# Mutating a nanobody against an archaeal nucleoside-triphosphatase

The target is nucleoside-triphosphatase ENM38_05625 from a Nitrososphaeria archaeon.

Target sequence: MRLAVITGPPGSGKTTALVRVAEILGSRGVAVGGFYTREGREGGVRRGFEVVAIPSGETAWLALRGGSSRFRVGAYAVFPENLERVGIPQLERSLEEGRVLLVDEVGPMELLSERFVRSVERVLEAARASAFTVHFRARHPLIERLRSSATLLEVVRFGTSHLVAERVAAHLLG

Starting nanobody, numbered sequentially along the chain: QVQLVESGGGLVQPGRSLRLSCAASGYTSSPNYMAWYRQAPGKQRELVASILNDGYTRYADSVKGRFTISRDNGKNTVYLQMNSLKPEDTAVYYCNVNFSEYWGQGTQVTVSS

Computed backbone of the complex, before any changes:
Amino acid sequence: MRLAVITGPPGSGKTTALVRVAEILGSRGVAVGGFYTREGREGGVRRGFEVVAIPSGETAWLALRGGSSRFRVGAYAVFPENLERVGIPQLERSLEEGRVLLVDEVGPMELLSERFVRSVERVLEAARASAFTVHFRARHPLIERLRSSATLLEVVRFGTSHLVAERVAAHLLG
Amino acid sequence: QVQLVESGGGLVQPGRSLRLSCAASGYTSSPNYMAWYRQAPGKQRELVASILNDGYTRYADSVKGRFTISRDNGKNTVYLQMNSLKPEDTAVYYCNVNFSEYWGQGTQVTVSS
Repeated sequence: MRLAVITGPPGSGKTTALVRVAEILGSRGVAVGGFYTREGREGGVRRGFEVVAIPSGETAWLALRGGSSRFRVGAYAVFPENLERVGIPQLERSLEEGRVLLVDEVGPMELLSERFVRSVERVLEAARASAFTVHFRARHPLIERLRSSATLLEVVRFGTSHLVAERVAAHLLG
Repeated sequence: QVQLVESGGGLVQPGRSLRLSCAASGYTSSPNYMAWYRQAPGKQRELVASILNDGYTRYADSVKGRFTISRDNGKNTVYLQMNSLKPEDTAVYYCNVNFSEYWGQGTQVTVSS
């Protein structure tokens, strides 16, 4: 199993690195699957974070400022059910199809979903090649397992996402 | 079924311009990620430019300042404006949507003196 773990401070370019990995694998004709997260904005103002499924492109709000939910992380209401509807099914289907798996991010918002935790555990048991971004400071048994199981561990810093992505893609290709 | 149709290629002299377009059909909503790749004879396919639905763009170093990617979300169409063309830009150009493994026929760009 080839497992890349990408971490780094908030805003360092972890998502950019994972997207770049997908682009490099695409240039090699390699099928990928999973999801990434991105900032969602309205009128130039950050409203929250969306999950974006790969390759379907389906989206849903993972977190919103000022939203209503029993789950919160910082200033954001979090919607684990949207991750479970959009992101996790794409990840599970991609595992079954034998795709290279790409997941952004294993962090406090996503870890509110017990189904997400179980799905990542299945990826660790069965996938041939996967890359995960993980929250820089969060502590969780799954993050500890990802870091200790990683066959490549990378830290993204400002301006280094491209180089990290090249090393990760090469590692996943074997 | 998702379909990708590239167009706008042709034979041009160095220093000239071309505009490529790619219409994506079969989507119920605007794709989040659209990109142009190219493949020259005997080489691997390479990323040329990418654009997200919020307008964030990236470019290969070899085309920065000469090529511009843009999109029309209402038509699910991505464009590549190619200025100051060089013989090294000769390739078949392909669009890609949402990191899909499925590719269209592409459109040939030939830059020759």

Every structure and outcome here comes from computational prediction of the interface, and none is measured.

## Step 1

Q: What happens when binder Phe99, in CDR3, mutates to Tyr?

A: Computed binding drops sharply. Phe99 rests against the target's Val19, Ala22, Glu23 and Ile54, while the tyrosine variant cannot be placed reliably. This largely nonpolar site probably accommodates the added hydroxyl poorly. The starting design remains the template, the best design so far.

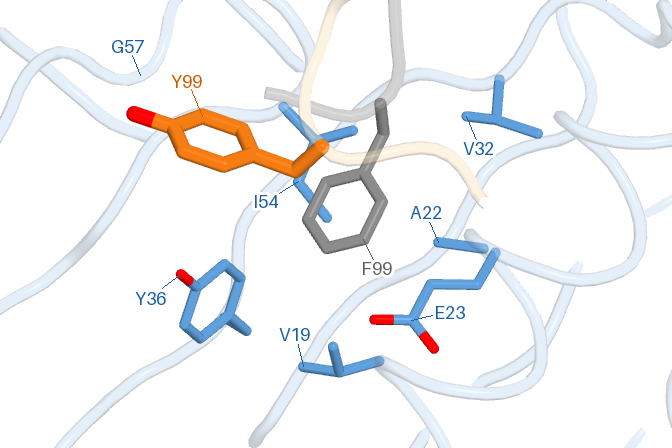
Phe99 to Tyr, with the old side chain gray, the new one orange, and target residues including Val19, Ala22 and Ile54 blue. Only one of the repeated predictions is pictured each time, with dashes for its possible hydrogen bonds; a bond that most other predictions lack is treated as absent in the text.

## Step 2

Q: How does Ser29 to Phe fare in the binder's CDR1?

A: It is predicted to bind much more tightly. Serine has no consistent partner, whereas the ring reaches target Glu58, plausibly burying surface that the short side chain leaves open. This variant becomes the template.

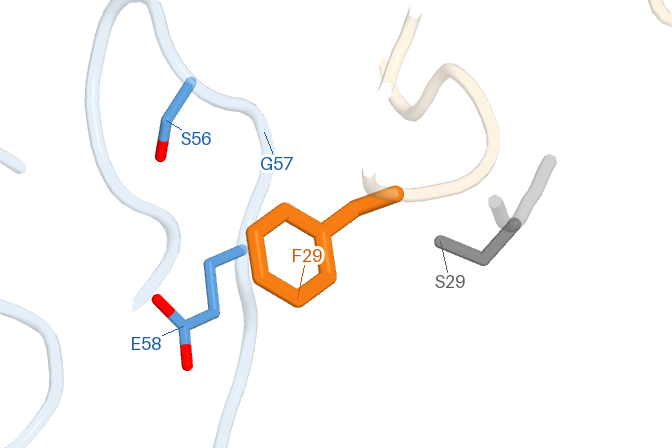
Ser29 to Phe beside target Ser56, Gly57 and Glu58.

## Step 3

Q: What does binder Asn32 to Asp do in the same loop?

A: Computed binding goes up. Both side chains hydrogen-bond to target Tyr36, but aspartate trades contact with target Val52 for packing and a salt bridge with target Arg38. Charge pairing is the likely benefit, though other contacts also rearrange. Asp32 joins the template.

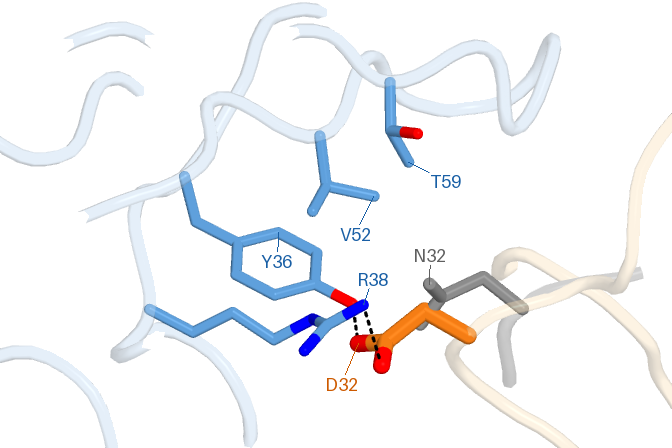
Asn32 to Asp with target Tyr36, Arg38 and Val52.

## Step 4

Q: What about Glu101 to Pro in the binder's CDR3?

A: This is a predicted loss. Proline touches the target's Ala31, Pro55 and Arg99 but cannot reproduce glutamate's salt bridge to that arginine. Charge seems more valuable here than extra packing, and Glu101 stays.

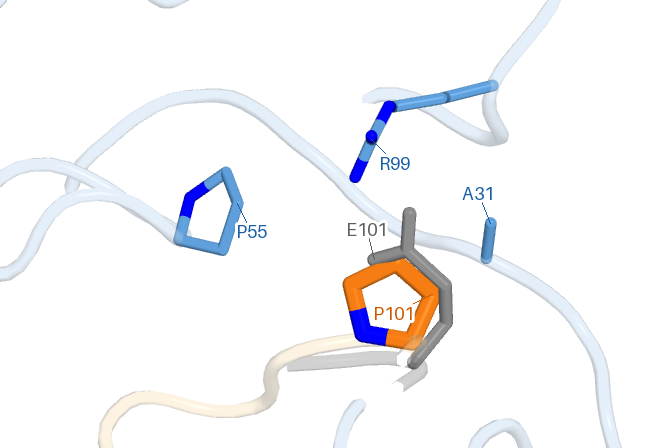
Glu101 to Pro near target Ala31, Pro55 and Arg99.

## Step 5

Q: How does the complex respond to binder Asn53 to Lys, in CDR2?

A: Computed binding is about the same. Asparagine only grazes target Arg38, and lysine finds a hydrogen bond to target Thr59. Changes elsewhere may offset it, including loss of the bond from binder Ser50 to target Glu23. The template is unchanged.

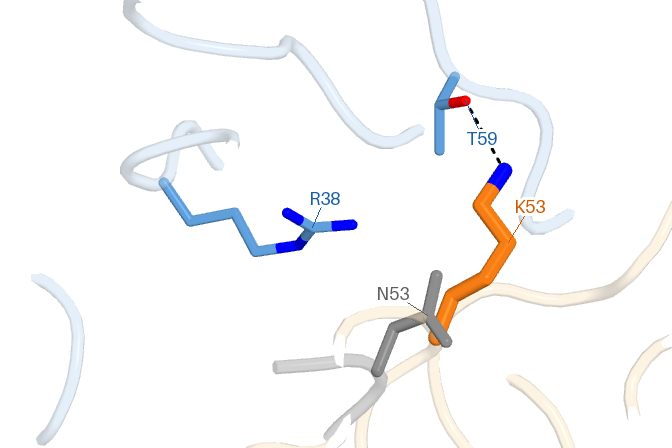
Asn53 to Lys with target Arg38 and Thr59.

## Step 6

Q: What follows from a larger ring, binder Phe99 to Trp?

A: It is predicted to destabilize the complex greatly. Tryptophan keeps phenylalanine's contacts with target Val19, Ala22, Tyr36 and Ile54 and adds Glu23, so the contacts do not explain the result. Crowding is one possibility. Phe99 stays.

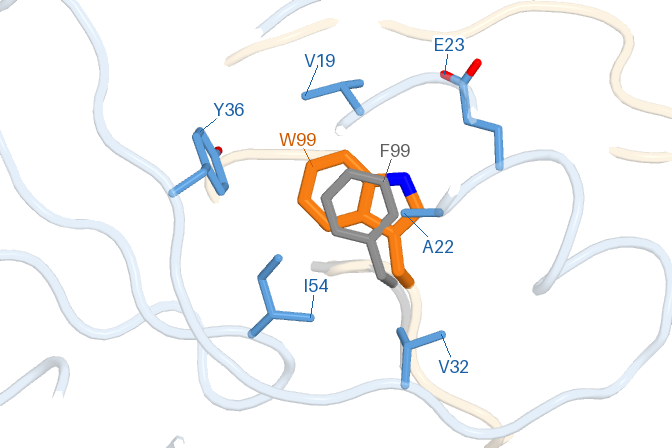
Phe99 to Trp among target Val19, Ala22, Tyr36 and Ile54.

## Step 7

Q: What do binder Asp32 to Thr, Arg58 to Lys and Ser100 to Gly do together?

A: The variant is predicted to bind more weakly and is set aside. Thr32 lies against target Tyr36 and Val52, without aspartate's hydrogen bond or salt bridge. In CDR2, Lys58 loses arginine's bridge to target Glu23 and remains near the positive target Arg20. Binder position 100, in CDR3, is peripheral either way. No single mutation can be assigned the loss.

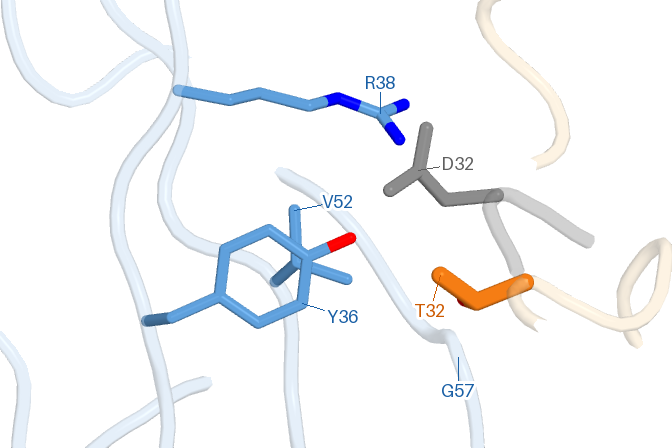
Asp32 to Thr beside target Tyr36, Arg38 and Val52.

## Step 8

Q: What does a nonpolar replacement, binder Asn53 to Leu, bring?

A: Predicted binding hardly moves. Leucine, like asparagine, merely brushes target Arg38, so it probably buries little surface. The template keeps Asn53.

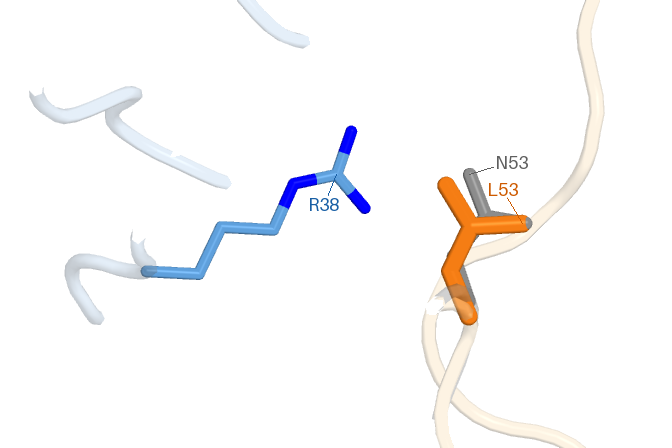
Asn53 to Leu near target Arg38.

## Step 9

Q: How do binder Ser50 to Ala, Asn98 to His and Phe99 to Asn fare as a set?

A: The predicted loss is large, and the template stands. There, Ser50 in CDR2 hydrogen-bonds to target Glu23, Asn98 meets target Pro55 and Gly57, and Phe99 occupies its hydrophobic site. The variant has no dependable modelled arrangement. Removing the ring is a plausible cause, but the effects cannot be separated.

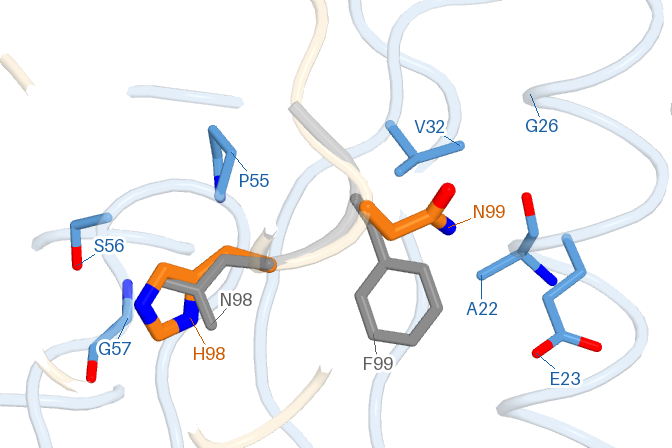
Phe99 to Asn and Asn98 to His, overlaid on the template's pose, with target Ala22, Glu23, Pro55 and Gly57.

## Step 10

Q: And binder Phe29 to Arg, Arg58 to Ser and Ser100 to Thr?

A: Computed binding goes down, so none is kept. The binder shifts, and Arg29 forms a salt bridge with target Glu50 in place of the ring's packing against target Gly57 and Glu58. Ser58 gives up the bridge to target Glu23, Thr100 stays marginal, and binder Gln44 parts from target Arg28. The new charge pair apparently does not cover these combined costs.

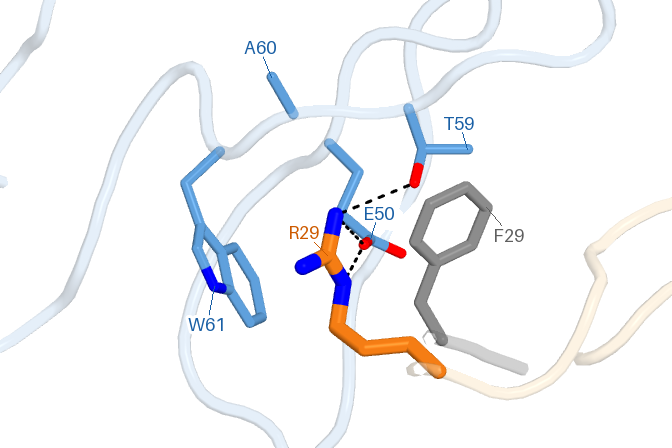
Phe29 to Arg, with the old binder overlaid on the new pose, near target Glu50, Thr59 and Trp61.

## Step 11

Q: What is the effect of Tyr33 to Asn in the binder's CDR1?

A: It is predicted to bind far more weakly. Tyrosine both lies against target Glu23 and hydrogen-bonds to it, whereas asparagine scarcely reaches it. A polar group seems to need enough length to be useful here. Tyr33 stays.

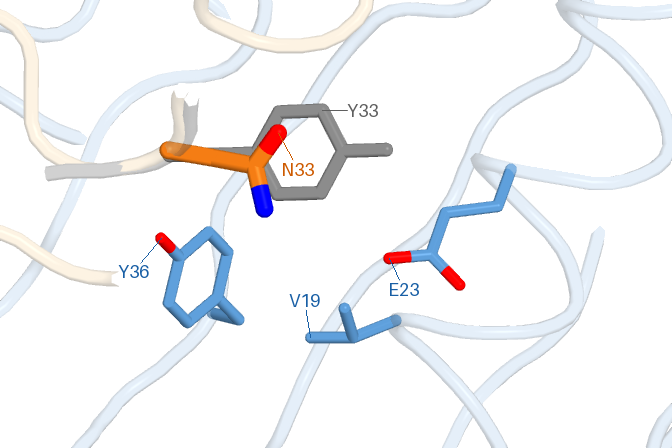
Tyr33 to Asn with target Val19, Glu23 and Tyr36.

## Step 12

Q: How does added bulk, binder Asn53 to Trp, play out?

A: Computed binding holds roughly level. Even this large ring makes only glancing contact with target Arg38, suggesting that the position lies at the rim of the interface. The template is unchanged.

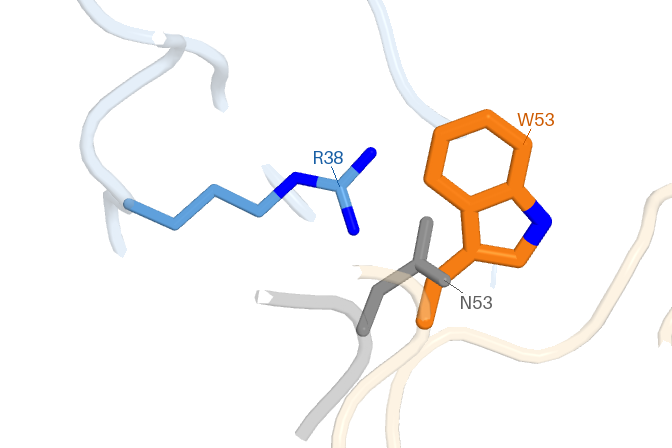
Asn53 to Trp beside target Arg38.

## Step 13

Q: What comes of combining binder Tyr33 to Leu, Phe99 to Tyr and Ser100 to Asp?

A: Computed binding falls steeply, and the set is dropped. No trustworthy placement emerges. Leucine cannot supply Tyr33's hydrogen bond to target Glu23, while Ser100 has little contact to lose. Phe99 to Tyr alone gives a large predicted loss in step 1 and may be sufficient here.

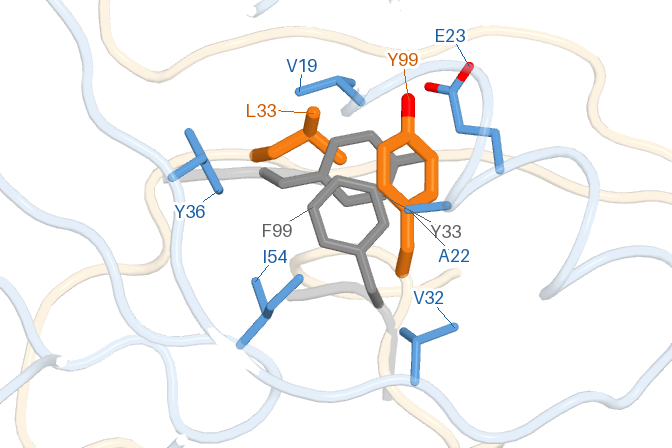
Phe99 to Tyr and Tyr33 to Leu, overlaid on the template's pose, with target Val19, Glu23 and Ile54.

## Step 14

Q: What does binder Arg58 to Thr do on its own?

A: Little change in binding is predicted. Arginine pairs with target Glu23 but also sits near the like-charged target Arg20, and threonine engages neither. Attraction and repulsion may roughly cancel, which hints that the losses in steps 7 and 10 arise at other positions. The template retains Arg58.

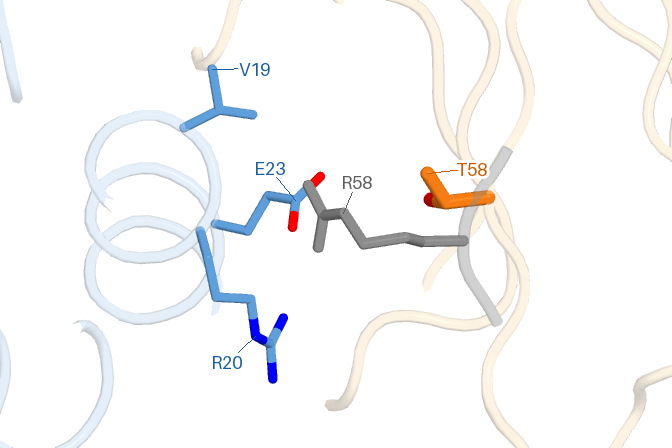
Arg58 to Thr near target Val19, Arg20 and Glu23.

## Step 15

Q: How does a positive charge fare, with binder Tyr33 to Lys?

A: It is predicted to destabilize the complex. Lysine makes a salt bridge with target Glu23 but lacks tyrosine's packing, and binder Gln44 loses hold of target Arg28. A ring with a polar tip appears to suit this spot better than a flexible charge, so Tyr33 remains.

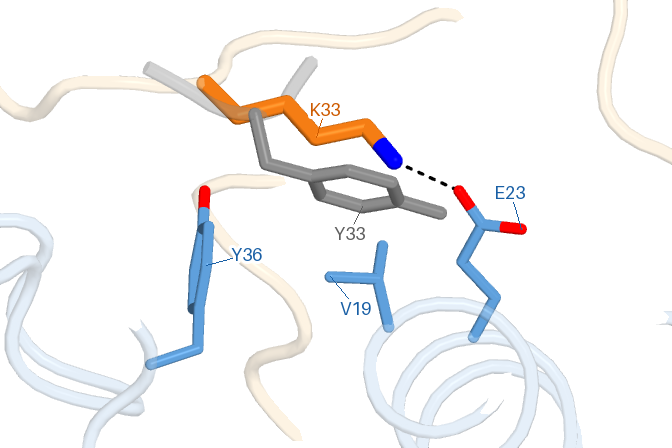
Tyr33 to Lys beside target Val19, Glu23 and Tyr36.

## Step 16

Q: What results from binder Leu52 to Phe, Ser100 to Ala and Glu101 to Asp?

A: Together they are predicted to stabilize the complex, and all three enter the template. Leu52, in CDR2, has no lasting contact, but phenylalanine reaches target Val19, Tyr36 and Arg38. Ala100 still only skims target Pro55, and Asp101 preserves the contact with target Ala31 and the bridge to target Arg99. Binder Tyr37 also regains contact with target Ser27 and the Glu23 backbone. The new ring is a plausible contributor, though no variant isolates it.

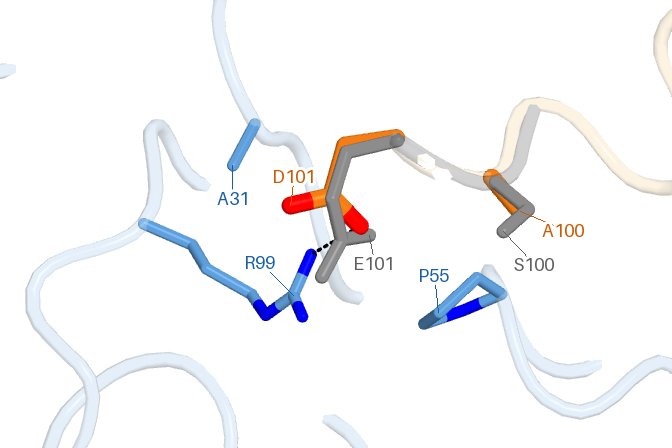
Glu101 to Asp and Ser100 to Ala with target Ala31, Pro55 and Arg99.

## Step 17

Q: What happens with Asn98 to Asp in the binder's CDR3?

A: A large loss is predicted. Asparagine nestles against target Pro55 and Gly57, while the aspartate variant's placement is uncertain. Burying a charge against this uncharged stretch may be costly, unlike at binder position 32, where an arginine partner is available. Asn98 stays.

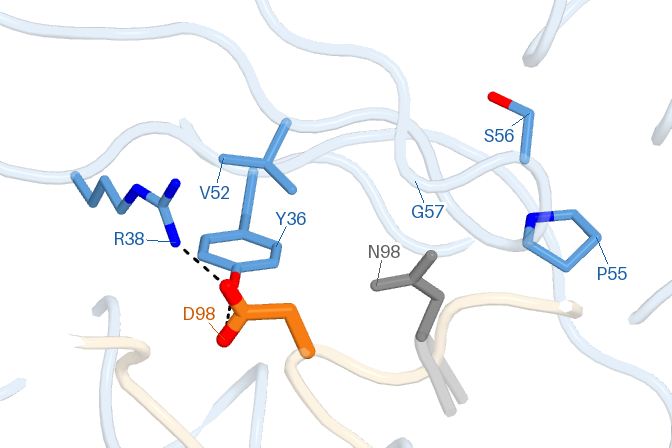
Asn98 to Asp near target Pro55, Ser56 and Gly57.

## What the predictions favor

The best design comes from step 16 and is predicted to bind much more tightly than the start. It carries Ser29 to Phe, Asn32 to Asp, Leu52 to Phe, Ser100 to Ala and Glu101 to Asp.

Final sequence: QVQLVESGGGLVQPGRSLRLSCAASGYTFSPDYMAWYRQAPGKQRELVASIFNDGYTRYADSVKGRFTISRDNGKNTVYLQMNSLKPEDTAVYYCNVNFADYWGQGTQVTVSS

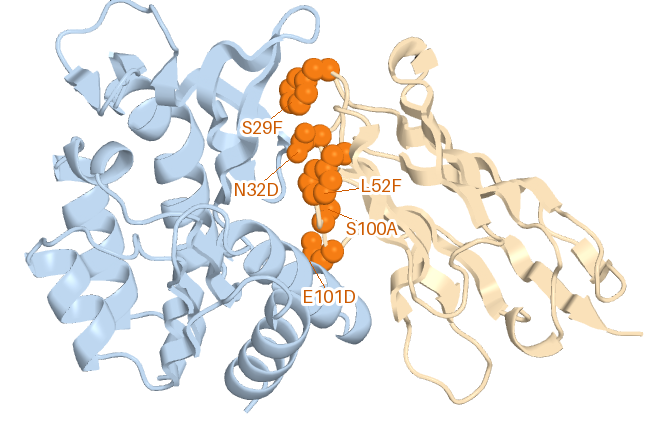
The final complex, with the target pale blue, the binder pale orange and the mutated side chains as orange spheres.

The predictions favor a binder anchored by Phe99 in the target's hydrophobic site, Tyr33 against target Glu23, and neutral Asn98 beside target Pro55 and Gly57. Around these, they favor acidic side chains at binder positions 32 and 101, facing target Arg38 and Arg99, and phenylalanine at binder position 29 and possibly 52. Binder position 53 tolerates varied chemistry, and Arg58 can give way to threonine.

They argue against enlarging Phe99 or making it polar, replacing Tyr33's ring, putting an acid at binder position 98, or using proline at 101. A new salt bridge is no assurance of a predicted gain when it comes at the expense of aromatic packing.